# Designing a minibinder for sperm motility kinase 2B-like

The target is sperm motility kinase 2B-like from Homarus americanus, possibly one domain of it.

Target sequence: MSFCKGRTFIDILNHPKLLTAANIIQIYIAVARSLDEIHGQGVVHNDFKEDNVLIEENTADGSFTAHIIDFGLSTAVGELTNISGSPSDFPFYAPEILAGHPCHPKADVFSLGFTLNFVTETLLSDRHLKAWPPGTRQLFLDMLQQNPVDLPDLCEVIRRLESSLQQLICHSVIQSPPYIP

Starting binder: SDAGKRKLTEWEANLFRQRIYFLQFMAKFADRFIEDGEIEAARAQLAKFEKRYEELAGEMDEFDPEGDEALQEIKELADKVEKIAAELKKEIQ

Folding the sequences together gives this model.
Amino acid sequence: MSFCKGRTFIDILNHPKLLTAANIIQIYIAVARSLDEIHGQGVVHNDFKEDNVLIEENTADGSFTAHIIDFGLSTAVGELTNISGSPSDFPFYAPEILAGHPCHPKADVFSLGFTLNFVTETLLSDRHLKAWPPGTRQLFLDMLQQNPVDLPDLCEVIRRLESSLQQLICHSVIQSPPYIP
Amino acid sequence: SDAGKRKLTEWEANLFRQRIYFLQFMAKFADRFIEDGEIEAARAQLAKFEKRYEELAGEMDEFDPEGDEALQEIKELADKVEKIAAELKKEIQ
Repeated sequence: MSFCKGRTFIDILNHPKLLTAANIIQIYIAVARSLDEIHGQGVVHNDFKEDNVLIEENTADGSFTAHIIDFGLSTAVGELTNISGSPSDFPFYAPEILAGHPCHPKADVFSLGFTLNFVTETLLSDRHLKAWPPGTRQLFLDMLQQNPVDLPDLCEVIRRLESSLQQLICHSVIQSPPYIP
Repeated sequence: SDAGKRKLTEWEANLFRQRIYFLQFMAKFADRFIEDGEIEAARAQLAKFEKRYEELAGEMDEFDPEGDEALQEIKELADKVEKIAAELKKEIQ
């Protein structure tokens, strides 16, 4: 297997003073967009978690690209997996996958919501979180509802993250923008 | 008495389990910092652990544990993770 570019979620977020509150949302958007592209090909990943995404910063413009890896459990929509277990052992898998239901992109929305909530709550500083507009973290809770029909689709996830990013940008234009560690 | 306390919903139980999972990883990150000799980073991570654990414990107290196997299991898991963090705190005293 060729060398993959980028760093894991944990590796990139272990250097918080190099990342602004806006940079973190930009990274989350890049991950959601990469997952949405996979869904556009008719594929459900089924094993999305922080270990399975690499983040690359484009030095030319400071943008971020996400590379989703390890498709060993991926399926077409409507197929079944052999995944089984309890929610306490596998909190990153959607409940319907653990129950043996046919695969749907909403299972990856749940796993994305778990992953974003996980890195947010375990790696980010209170200073980063305080800078985010209200409702940004509520999105991740909305992505963790038990019934897949209640989950936002990835277009809605991306739209809500982009709204949060735009609000951060608008506030920084009003006054001299401080670096937010 | 249990005046004003109610039973845990399945959704609330799942969110509590996720927060225990997060606490487990905060302890793991602190342990990794100790291994690497980054003691101040370890202290910061354990301080975050303590704050999040106290929030979780306080929220769990709003629910009636009698006859609720999920809440009892969750409290047992939380206790195990807190003991791990306590050992790490002793290690870097």

Every structure and binding outcome here comes from computation, and none has been measured.

## 1. E10Q+R17K+K48F+R52M

What happens when the starting binder takes these substitutions in helices 1 and 2?

Result: Predicted affinity is much lower. The mutant cannot be placed reliably on the target. In the starting binder, K48 hydrogen-bonds to the backbone of target T122 and L124, and R52 forms salt bridges with target E121 and D126. Nonpolar replacements can do neither, which may explain the loss. R17 rests against target S88, while E10 has no steady partner.

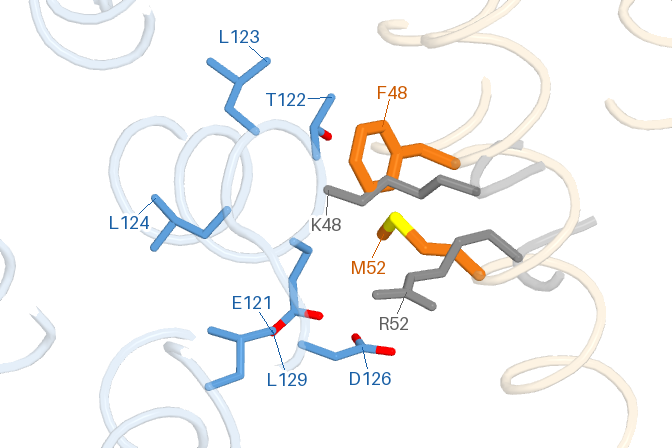
K48F and R52M near target E121, T122, L124 and D126, with old side chains gray, new ones orange and target residues blue. In every panel, a dashed line is a polar contact in that particular model; the text counts only contacts that most of the models share.

## 2. E10K+F22A+E73Y

How does a charge reversal and a shortened side chain in helix 1, plus a tyrosine in helix 3, affect binding?

Result: The calculation strongly disfavors this mutant. It yields no dependable complex. Binder F22 lies against target F114, N117, F118, E121 and T122, and alanine would leave much of that surface uncovered. That is a plausible cause, since E10 and E73 have little contact, but it is not tested alone.

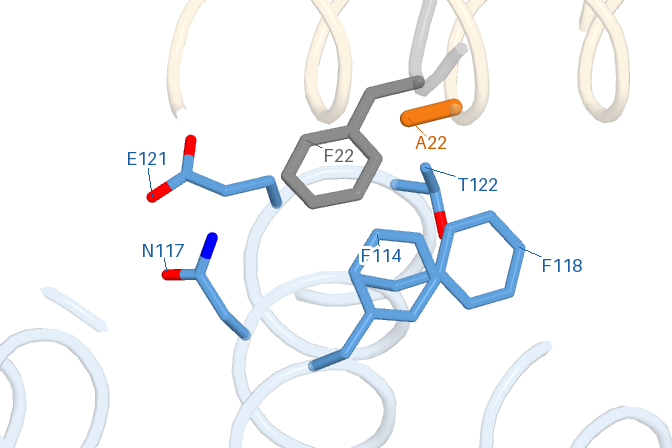
F22A beside target F114, N117, F118, E121 and T122.

## 3. Q18F+Y21L+F22I

What if the middle of helix 1 gets a different set of hydrophobic side chains?

Result: The mutant is predicted to bind more weakly. Its position on the target is uncertain. Binder Q18, Y21 and F22 all touch target F114, and Y21 also reaches P91 and F118. Losing the broad tyrosine ring or crowding position 18 could spoil the fit, though the effects cannot be separated.

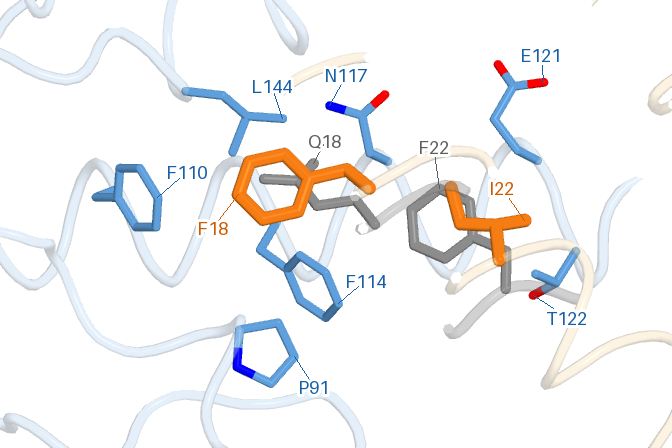
F22I and Q18F near target P91, F114, N117 and E121.

## 4. W11T+R17N+F22L+R52N

How does the binder fare with smaller residues at these four positions?

Result: It is far less likely to bind, by the model. No convincing binding mode emerges. Asparagine lacks the charge and reach that let binder R52 pair with target E121 and D126. The mutant also trims F22, R17 and W11, which grazes target L141 and L144–Q146, so the blame may be shared.

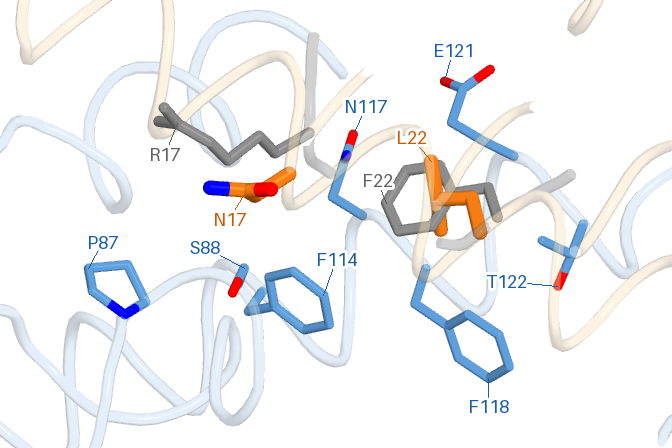
F22L and R17N near target P87, S88, F114 and F118.

## 5. K48F

What does phenylalanine at binder position 48 do by itself?

Result: The substitution is predicted to be severely deleterious. The model no longer settles on a bound arrangement. Lysine can donate hydrogen bonds to the backbone of target T122 and L124, whereas a bulky ring cannot, so this site appears to need a polar tip. K48F alone could account for the outcome of mutant 1.

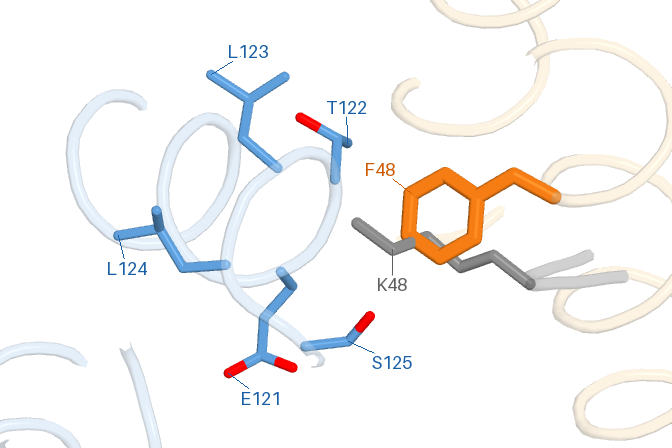
K48F beside target E121 through S125.

## 6. F29Y

Does adding a hydroxyl to this helix 1 ring matter?

Result: It is predicted to be about neutral. Binder F29 touches target I10 and L123. Tyrosine keeps L123 and trades the I10 contact for a hydrogen bond to target N14, while binder F25 gains contact with target T122. The gains and losses may cancel, and the starting binder remains the current lead.

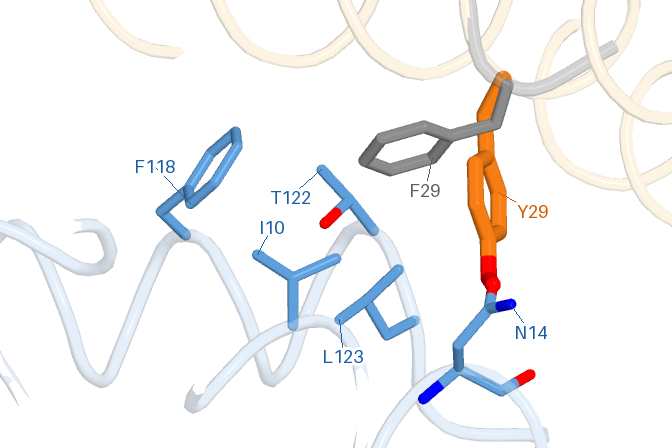
F29Y among target I10, N14, F118, T122 and L123.

## 7. K51L

What follows from replacing this helix 2 lysine with leucine?

Result: Predicted affinity is essentially unchanged. The salt bridge from binder K51 to target D126 gives way to a glancing contact, and binder K48 loses its hydrogen bond to the target T122 backbone. The K51 charge seems dispensable, perhaps because water competes for such pairs. The substitution is not kept.

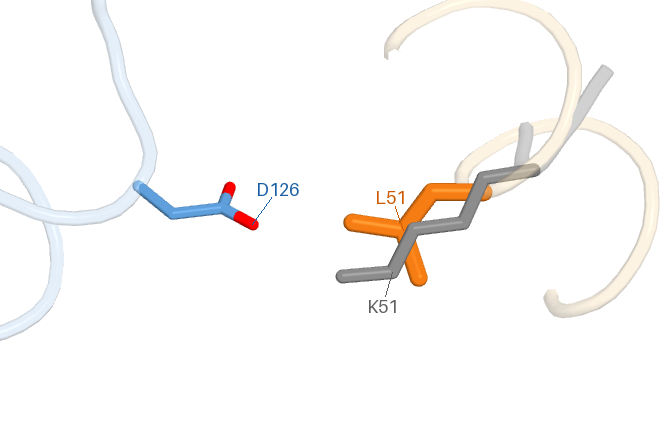
K51L next to target D126.

## 8. L15M+R17Q+R52I

What is the effect of exchanging two arginines for uncharged residues and a leucine for methionine?

Result: Binding is predicted to be much weaker. The mutant finds no well-defined seat on the target. Binder L15 only brushes target L141 and L144, and R17 meets S88. Isoleucine cannot keep the R52 salt bridges to target E121 and D126, a likely cost, although R52 is never changed alone.

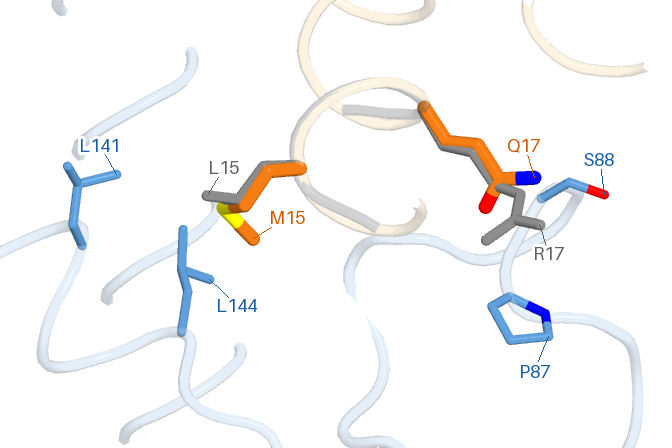
R17Q and L15M, laid onto the earlier design's pose, near target P87, S88, L141 and L144.

## 9. E12D+N14R+L15S+M26D

How does a more polar, more charged helix 1 perform?

Result: This mutant is heavily disfavored by the calculation. Its docking is unresolved. Binder N14 hydrogen-bonds to target Q146, and arginine may be too long for that spot. M26D puts a negative charge where methionine lies against target T122, next to acidic E121. Aspartate and serine also form helices less readily, so even the peripheral E12D and L15S could contribute.

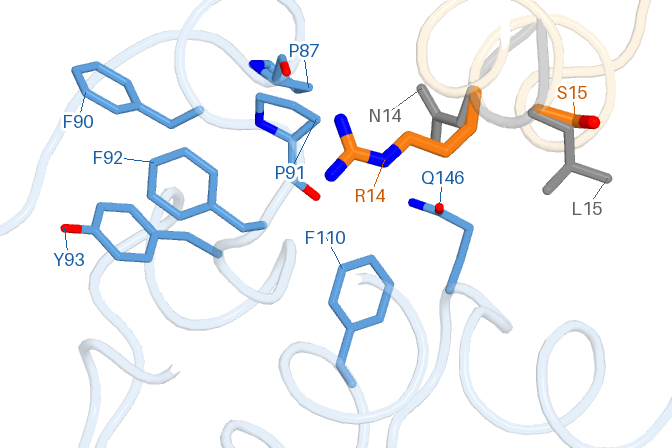
N14R and L15S, laid onto the earlier design's pose, near target P87, P91, F110 and Q146.

## 10. Q18R+F25S+M26D

What happens with two new charges and a serine along helix 1?

Result: The model rates binding as far less likely. It offers no trustworthy structure for the pair. Binder Q18, F25 and M26 cover target F114, F118 and T122, respectively. Burying charges against this largely nonpolar surface would cost them their hydration, a probable reason for the drop.

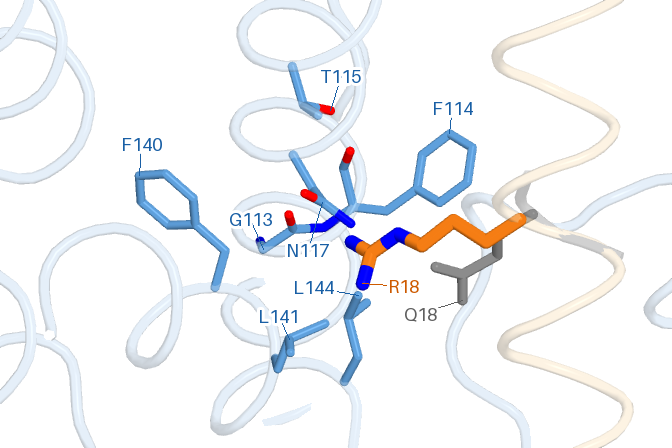
Q18R, laid onto the earlier design's pose, near target F114, N117, L141 and L144.

## 11. F22H

How does histidine compare with phenylalanine at binder position 22?

Result: Predicted affinity is much higher. H22 keeps the contacts with target N117, F118, E121 and T122 but lets go of F114. Farther along helix 1, binder W11 now settles against target P95, F110 and Q145. A smaller side chain may let the helix seat better, although the local contacts do not explain so large a gain. This mutant becomes the current lead.

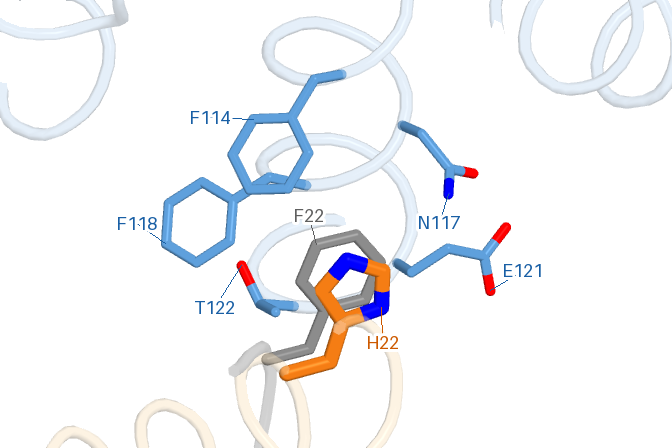
F22H beside target F114, N117, F118, E121 and T122.

## 12. R17F

What does an aromatic ring at position 17 do to the current lead?

Result: The substitution is predicted to be beneficial. Binder R17 touches target S88, while phenylalanine covers both S88 and P87. Aromatic rings stack well on proline, which probably helps here. Binder W11 also gains target L144, while H22 loses E121. R17F is carried forward with F22H.

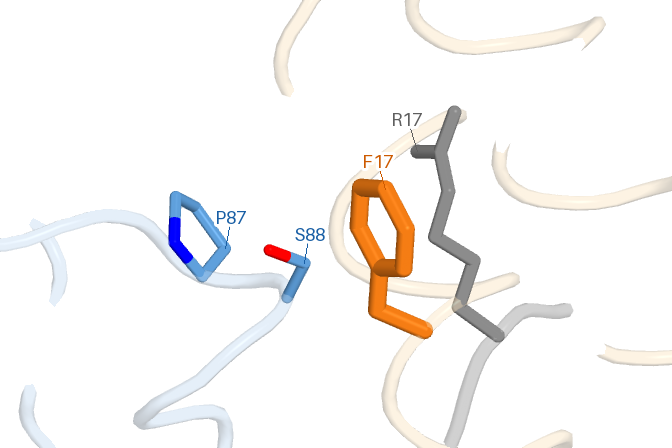
R17F against target P87 and S88.

## 13. W11R

What if arginine takes the place of tryptophan in helix 1?

Result: The mutant is predicted to bind far more weakly. Binder W11 spreads across target P95, F110, L144, Q145 and Q146. Arginine keeps only Q146 and adds a hydrogen bond to the target L141 backbone. That bond apparently cannot repay the loss of a broad ring, and the current lead stands.

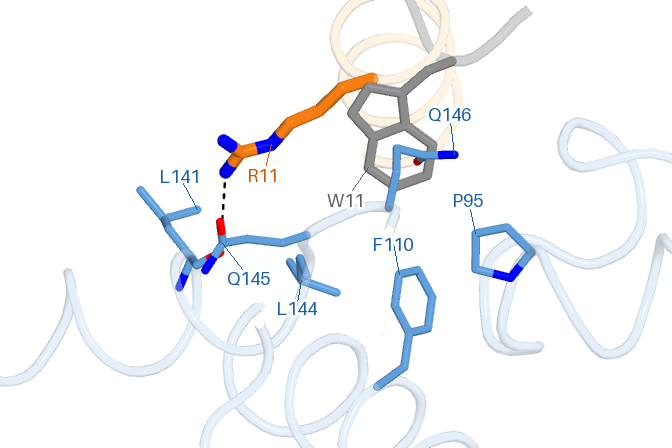
W11R among target P95, F110, L141, L144, Q145 and Q146.

## 14. W11Y+N14I+H22I

How do a different ring at position 11 and two isoleucines work together?

Result: The calculation favors this mutant. Binder Y11 gives up target P95 and F110 but stays against Q145 and Q146, hydrogen-bonding to the backbone of L144 and Q146. Binder N14 now touches target P87, and isoleucine extends that contact to P95. I22 trades target N117 for F114 and E121, and binder Q18 gains a hydrogen bond to the target P91 backbone.

No substitution can be credited alone, but I22 also appears in mutant 3, suggesting that the loss there depended on its neighbors. All three join the current lead.

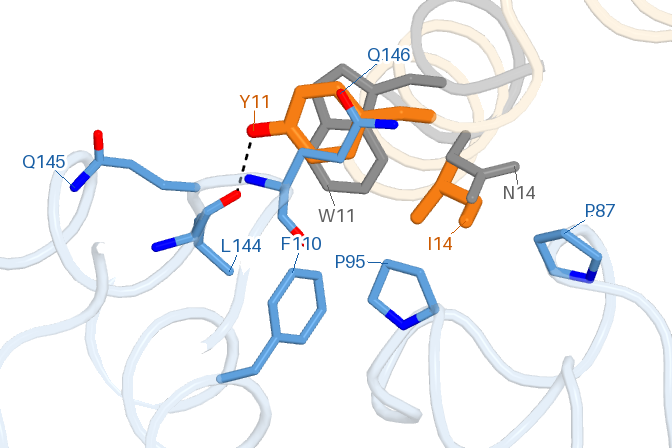
W11Y and N14I near target P87, P95, F110, L144, Q145 and Q146.

## 15. F25G+M26L+F29L+Q45K

What comes of slimming the far end of helix 1 and adding a lysine to helix 2?

Result: Tighter binding is predicted. Binder G25 retains only faint contact with target F118, and L26 keeps T122 but loses E121. L29 reaches target L13 instead of I10, still touching T122 and L123. Binder Q45 hydrogen-bonds to the target T122 backbone, and lysine adds the L123 backbone.

Elsewhere, binder Y11 gains target P95 and I14 gains L98, while K48 loses its bond to L124 and moves against E121. Less bulk may allow a closer fit, though individual contributions are unknown. All four substitutions are kept.

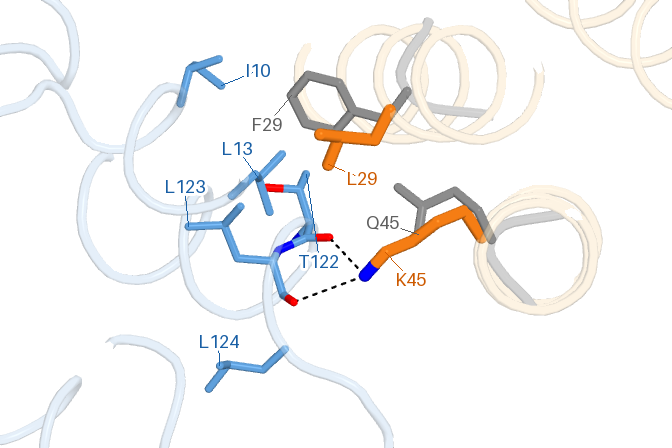
F29L and Q45K near target I10, L13, T122, L123 and L124.

## What the target wants from a binder

Mutant 15 is the best design overall, with a confidently modelled interface and much higher predicted affinity than the start. It carries W11Y+N14I+R17F+F22I+F25G+M26L+F29L+Q45K.

Final binder: SDAGKRKLTEYEAILFFQRIYILQGLAKLADRFIEDGEIEAARAKLAKFEKRYEELAGEMDEFDPEGDEALQEIKELADKVEKIAAELKKEIQ

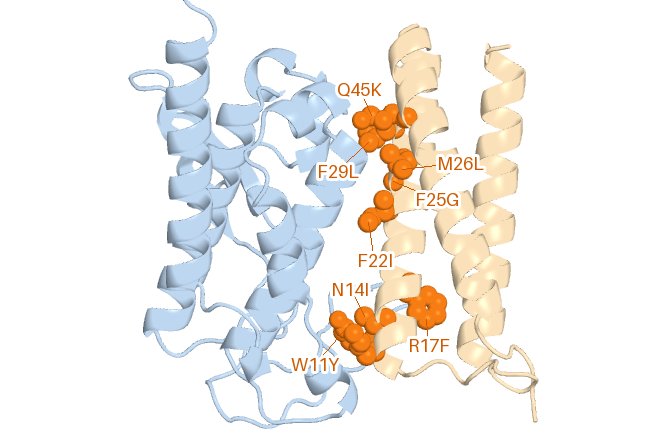
The whole final complex, with the target pale blue, the binder pale orange and side chains that differ from the start as orange spheres.

The predictions favor a mostly nonpolar face on binder helix 1. It has an aromatic residue at 11 for target P95, Q145 and Q146, isoleucine at 14 for P87, P95, L98 and F110, and phenylalanine at 17 for P87 and S88. Binder Q18 and Y21 cover target P91 and F114, with Y21 also hydrogen-bonding to E50. Medium-sized side chains suit binder position 22, beside target F118, and leucines at 26 and 29 meet target T122 and, for 29, L13 and L123. Position 25 needs no ring in this setting.

On helix 2, the predictions favor long, positive side chains. Binder K45 bonds to the backbone of target T122 and L123, while K48 and R52 pair with target E121, although R52 also lies near the like-charged target R137. Binder K51 appears optional, and E73 on helix 3 adds a hydrogen bond to target S88.

The clearest things to avoid, by the model, are phenylalanine at binder position 48 and arginine at 11. Removing R52 or putting charges at 14, 18 or 26 also looks risky, though that evidence comes only from combined substitutions.